# Editing a minibinder against a molybdopterin synthase subunit

The target is the molybdopterin synthase sulfur carrier subunit from Agaricomycotina, or possibly one domain of it.

Target sequence: MKPITVLYFASIRTHLGIEQESFPAPSTLSKVKAEIVSRHPDDKTKSILEGCMWSVGDEMADEDEDGDKEIKGGVVVAVIPPVSGG

Starting design: NNYKKSQRRFLKIILKLLRKLDENGDLDEEEMEEIYKEEGVEFSEGQKKFLKRFLEVAKESLKEGKSPIAILNDLLEKNPEEFAKVASQ

Predicted complex (target, then binder):
């Protein structure tokens, strides 16, 4: 099964030093976020992820409403931290 | 998250416009206005002018194979102050 690709942008890309990462499919946004934290357990990663927006399949996603929706293999998830907050 | 409601709304519309442009190869002002109505948003003249200009530039990036989300991120990274100012109008 194709993996889920997570794309990292802005401060999270800079902090992790990577542009993307593959995750097992199927999954959910909540599980993907938890797995990112598991792989990168530092406090700054946690802080950035709490302040970011997410997209799933080129649609903006809400962690509260969409956190448990199924994400199939081959789908792209984007992590979009704010850049103006600084 | 640290995004304001107005910024989140603006980003949602931008991504939707980019998707439609990518799917159809073109997106005129009438189609843009329909999307605004569907989403229940009222944008200022400055916001609409920004979106029109942004999509004209984005069209070339889409033709080069750049994804909608990558184009959105470029906007945020290259012009964060302009984005924040326009999104709050």
């Amino acid at each position: 099964m194709k993996p889920i690709t997570v794309l990292y942008f802005a401060s999270i890309r800079t902090h992790l030093g990577i542009e993307q990462e593959s995750f097992p499919a199927p999954s959910t946004l909540s599980k993907v976020k938890a797995e990112i934290v598991s792989r990168h357990p530092d406090d700054k990663t946690k802080s950035i992820l709490e302040g970011c927006m997410w997209s799933v399949g080129d649609e903006m996603a809400d962690e509260d409403e969409d956190g448990d929706k199924e994400i199939k293999g081959g789908v792209v998830v984007a992590v979009i931290p704010p850049v103006s907050g600084g | 998250n640290n995004y304001k409601k107005s910024q989140r709304r603006f980003l949602k519309i931008i991504l939707k416009l980019l998707r439609k442009l990518d799917e159809n190869g073109d997106l005129d002002e009438e189609e843009m206005e329909e999307i605004y109505k569907e989403e229940g948003v009222e944008f200022s003249e400055g916001q609409k002018k920004f979106l029109k200009r942004f999509l004209e530039v984005a069209k070339e990036s889409l033709k080069e194979g750049k994804s909608p989300i990558a184009i959105l991120n470029d906007l945020l990274e290259k012009n964060p102050e302009e984005f924040a100012k326009v999104a709050s109008q």

The 89-residue binder engages mainly through helices 1 and 4. Its N-terminus and helix 1 run past target G51, M53 and M60 to the acidic pair D58 and E59. Helix 4 meets target F9, A10, R13, A78 and I80, and the start of helix 5 rests on target V83. All structures and effects here come from computation, not experiment.

## 1. E77→D

Binder E77, in helix 4, touches target A10, hydrogen-bonds to its backbone and forms a salt bridge with target R13. Shortening it is predicted to be harmful. Aspartate keeps the salt bridge but loses A10, probably for lack of reach. Some of the binder's N-terminal contacts also disappear.

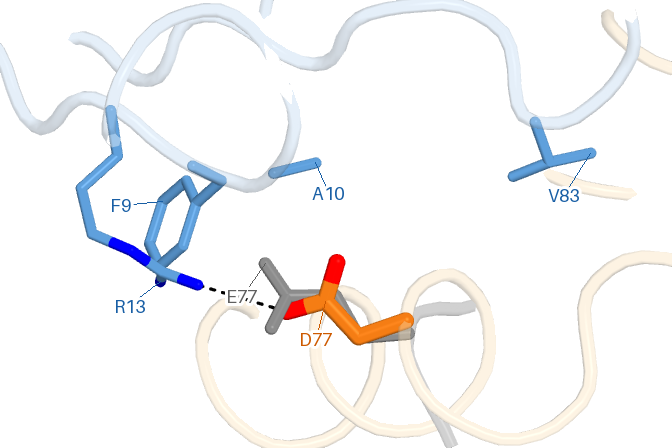
E77→D near target A10 and R13, with the old side chain gray, the new one orange and target residues blue. Here and below, any dashes link polar atoms that lie close in one sampled model; the description keeps to bonds found in a majority of the models.

## 2. P80→V

Binder P80 sits against target V83. The mutant is inferior by the score. Valine still touches V83, but binder Y3 loses a hydrogen bond to the backbone of target I80, so the cost may be indirect.

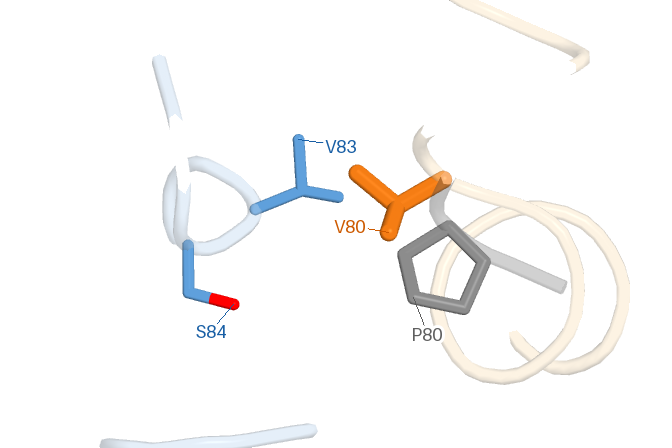
P80→V beside target V83 and S84.

## 3. N1→Q

Binder N1 lies against target G51 and C52. Predicted affinity increases, and this mutant becomes the current lead. Glutamine only grazes target G51, P82, G85 and G86, while binder L11 gains contact with target M53. The benefit may come from helix 1 settling differently.

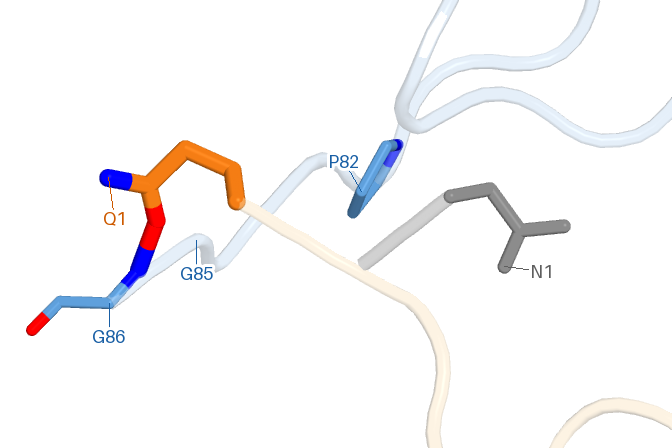
N1→Q near target P82, G85 and G86, with the old binder overlaid on the new pose.

## 4. L11→K, L15→Q, E77→Q

In helix 1, binder L11 touches target M53, and L15 touches target D58, E59 and M60. Binder E77 bonds with target A10 and R13. The modelled interaction gets much weaker, and the binder cannot be placed reliably. Making two hydrophobic contacts polar while removing a salt bridge is a plausible cause, though the effects cannot be separated.

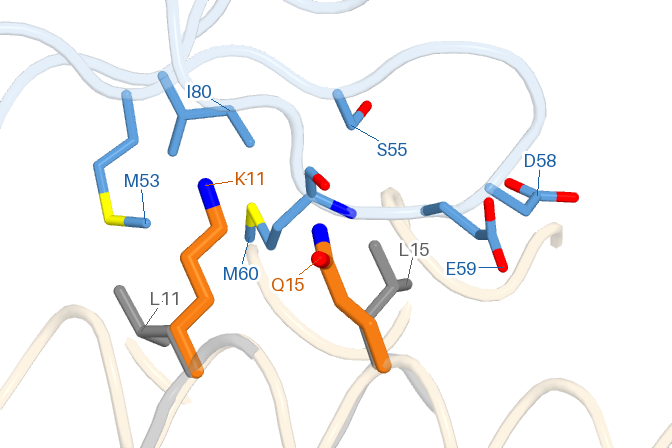
L15→Q and L11→K overlaid on the earlier pose, near target M53, D58, E59 and M60.

## 5. L17→I

Binder L17, also in helix 1, has no lasting contact with the target. Predicted affinity decreases. Isoleucine makes none either, so the contacts do not explain the result. Its β-branched side chain may suit the helix less well.

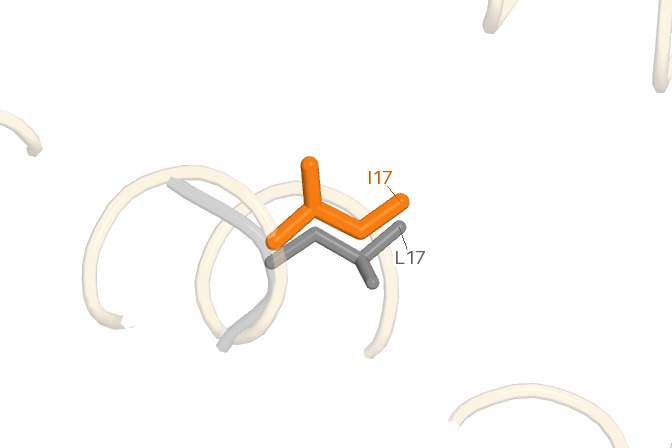
L17→I, with no target residue close enough to draw.

## 6. L11→Y, R19→Y, L72→Q

Binder L11 contacts target M53, R19 pairs with target E59, and L72 brushes target M60. The combination is predicted to be very harmful. No dependable binding geometry emerges. Crowding by tyrosine, the lost charge pair or a polar group in a hydrophobic spot could each contribute.

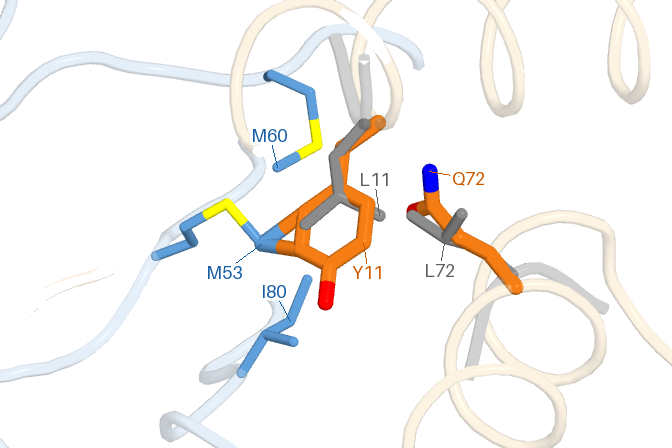
L11→Y and L72→Q near target M53, M60 and I80.

## 7. A84→L

Binder A84, in helix 5, makes no consistent target contact. The edit is predicted to be harmless but brings no gain, and is not kept. Leucine reaches target V83, perhaps offset by contacts lost at binder Y3 and I69.

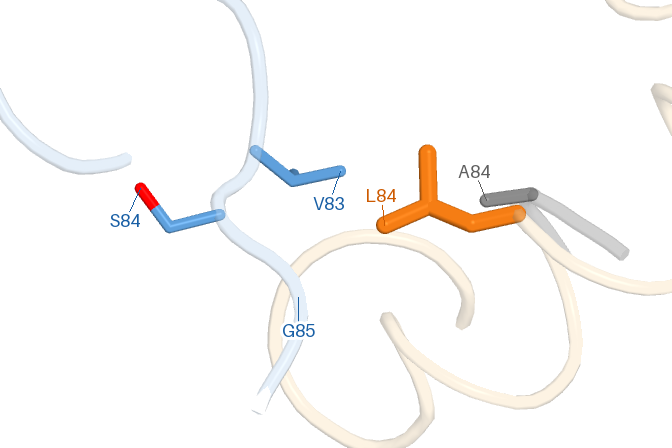
A84→L beside target V83, S84 and G85.

## 8. K12→M

Binder K12, in helix 1, leans on target M60. Predicted affinity decreases sharply. The new methionine hardly reaches M60, and binder L11 leaves target M53. Lysine may fit because its long stem offers packing while its charge complements the acidic surface nearby.

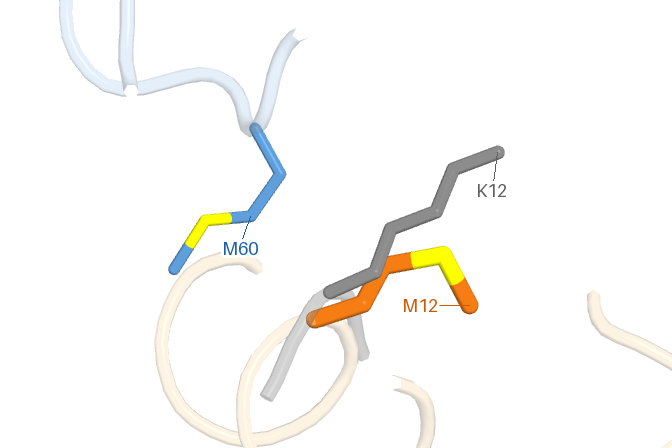
K12→M next to target M60.

## 9. N73→R

Binder N73, in helix 4, touches target F9. The modelled interaction gets much stronger, and the edit joins Q1 in the current lead. Arginine keeps F9, forms a salt bridge with target E19 and hydrogen-bonds to the backbones of target Y8 and E19. The pose shifts, bringing binder K4 onto target G51, C52 and M53 as binder Y3 withdraws. Arginine's length and charge probably capture partners that asparagine cannot.

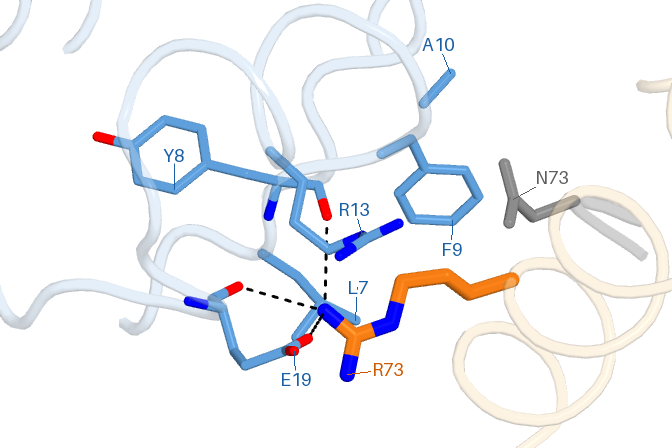
N73→R among target Y8, F9, R13 and E19.

## 10. R8→K, R19→H, P80→L

Binder R8 touches target M53 and hydrogen-bonds to the backbone of target A61. Binder R19 contacts target D58 and pairs with E59, while binder P80 meets target V83. By the score, this mutant is inferior to the current lead. Lysine gains a salt bridge with target D62 and leucine retains V83, but histidine gives up E59 for a backbone hydrogen bond to D58. That loss, along with binder K12 leaving target M60, may outweigh the gains.

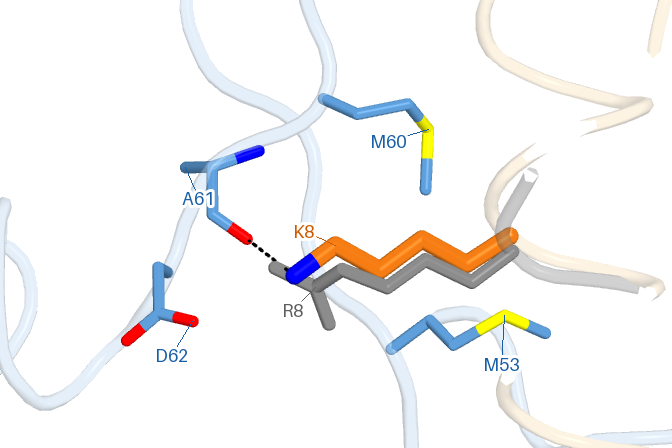
R8→K near target M53, M60, A61 and D62.

## 11. R8→F, L15→F, L72→V

Binder R8 contacts target M53 and A61, L15 lies on target E59 and M60, and L72 now meets target F9. Together the edits are predicted to be helpful, and all three enter the current lead. Binder F8 covers target M53, M60 and A61, while F15 spans target S55, D58, E59 and M60. Valine only skims F9, and binder R73 loses its hydrogen bonds to the target backbone. Broader aromatic coverage around the methionines may more than compensate, but no edit is tested alone.

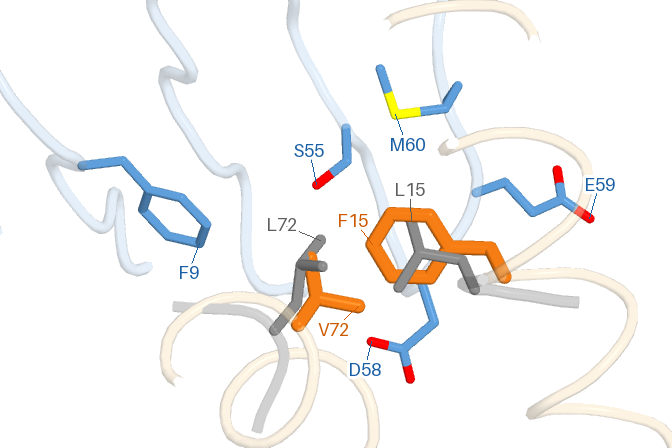
L15→F and L72→V with target F9, S55, D58, E59 and M60.

## 12. S67→T, E81→Q, A84→L

Binder S67 is a loop residue without a regular target partner. In helix 5, E81 touches target G85 and G86, and A84 now touches target V83. Predicted affinity holds about level, so the current lead stays. Glutamine hydrogen-bonds to the backbone of target S84, and leucine contacts V83 and S84. The target's tail may be too flexible to reward these additions.

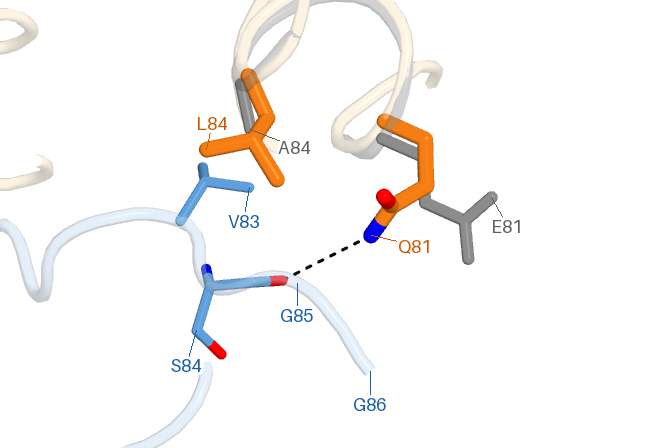
A84→L and E81→Q along target V83 to G86.

## 13. V57→S, P80→G, A84→L

Binder V57, in helix 3, lacks a stable target contact, while P80 and A84 both meet target V83. The mutant is about equal by the score and is set aside. Glycine nearly loses V83, but leucine touches target V83 and S84, and binder Q7 also reaches V83. Gains and losses may cancel.

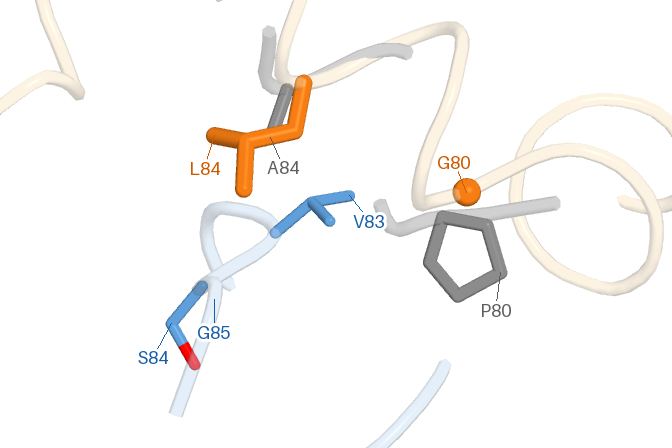
A84→L and P80→G beside target V83, S84 and G85.

## 14. S67→T

Binder S67, which has no persistent target contact, is now edited alone. The modelled interaction is essentially unchanged, and serine stays. Threonine also finds no partner, consistent with a conservative swap outside the interface.

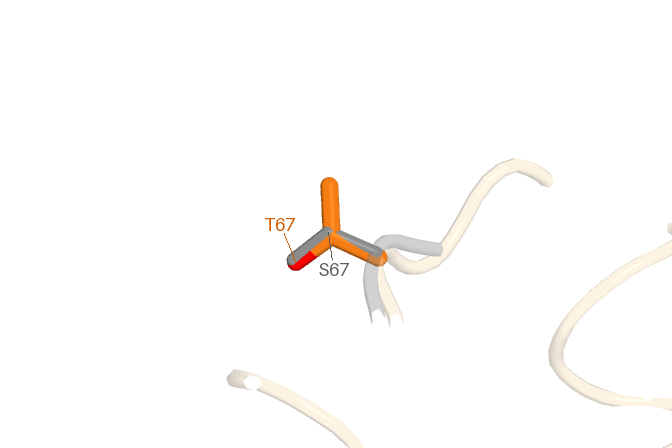
S67→T, with no target residue within drawing range.

## 15. D28→T

Binder D28 sits in another loop and does not steadily engage the target. The edit is predicted to be harmless, with no advantage to carry forward. Threonine likewise stays off the interface, suggesting that this charge matters little.

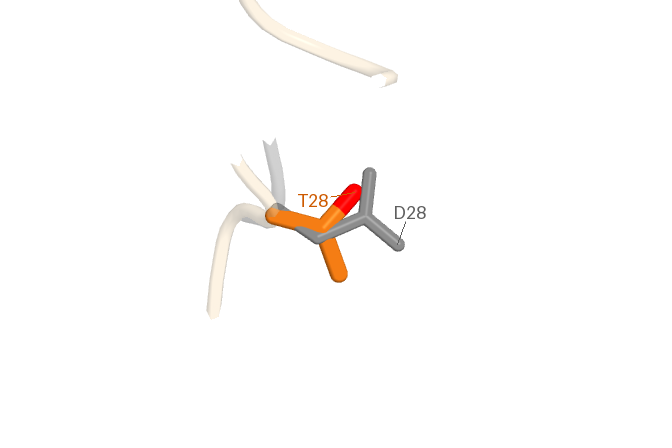
D28→T, with no target residue near enough to show.

## 16. F15→N, R19→F, E77→Q

Binder F15 covers target S55 and D58 to M60. Binder R19 bonds to the backbone of target G57 and pairs with E59, and binder E77 pairs with target R13. This mutant is far inferior by the score and has no trustworthy pose. Removing a broad packing surface and both salt bridges at once probably accounts for the drop.

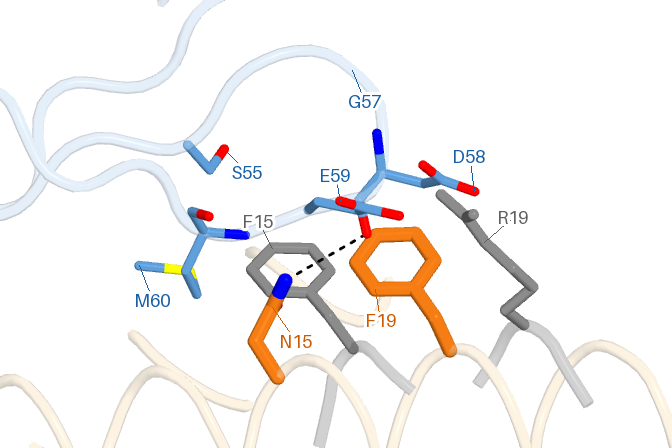
F15→N and R19→F near target S55, G57, D58, E59 and M60.

## The final design and what the target wants

The best design is mutant 11, carrying N1→Q, R8→F, L15→F, L72→V and N73→R. It is far superior to the start by the score, and its interface is predicted with confidence.

Final sequence: QNYKKSQFRFLKIIFKLLRKLDENGDLDEEEMEEIYKEEGVEFSEGQKKFLKRFLEVAKESLKEGKSPIAIVRDLLEKNPEEFAKVASQ

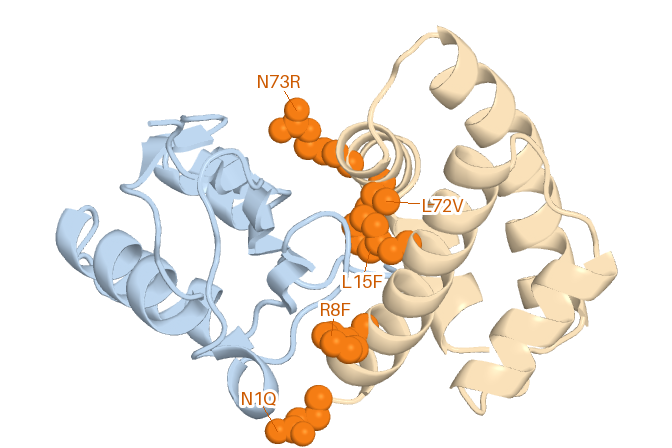
The final complex, with the target pale blue, the binder pale orange and side chains that differ from the start as orange spheres.

The predictions favor a hydrophobic face on helix 1 over target M53 and M60, built from binder F8, L11 and F15, with lysine retained at 12. The phenylalanines are supported only as a package with V72. On helix 4, binder I69, R73 and L76 cover target F9.

Around this core, the predictions favor long, charged side chains. Binder R73, facing target E19, gives the largest predicted gain. Binder E77 pairs with target R13 and does better than aspartate, while binder R19 pairs with target E59, though its value is inferred from combined edits. Glutamine is preferred to asparagine at binder position 1, perhaps indirectly.

The predictions disfavor methionine at 12, isoleucine at 17, valine at 80, and combinations that put polar residues at 11 or 15 while removing salt bridges. Threonine is tolerated at loop positions 28 and 67. Helix 5 rests on target V83, but extra bulk at binder position 84 brings no predicted benefit.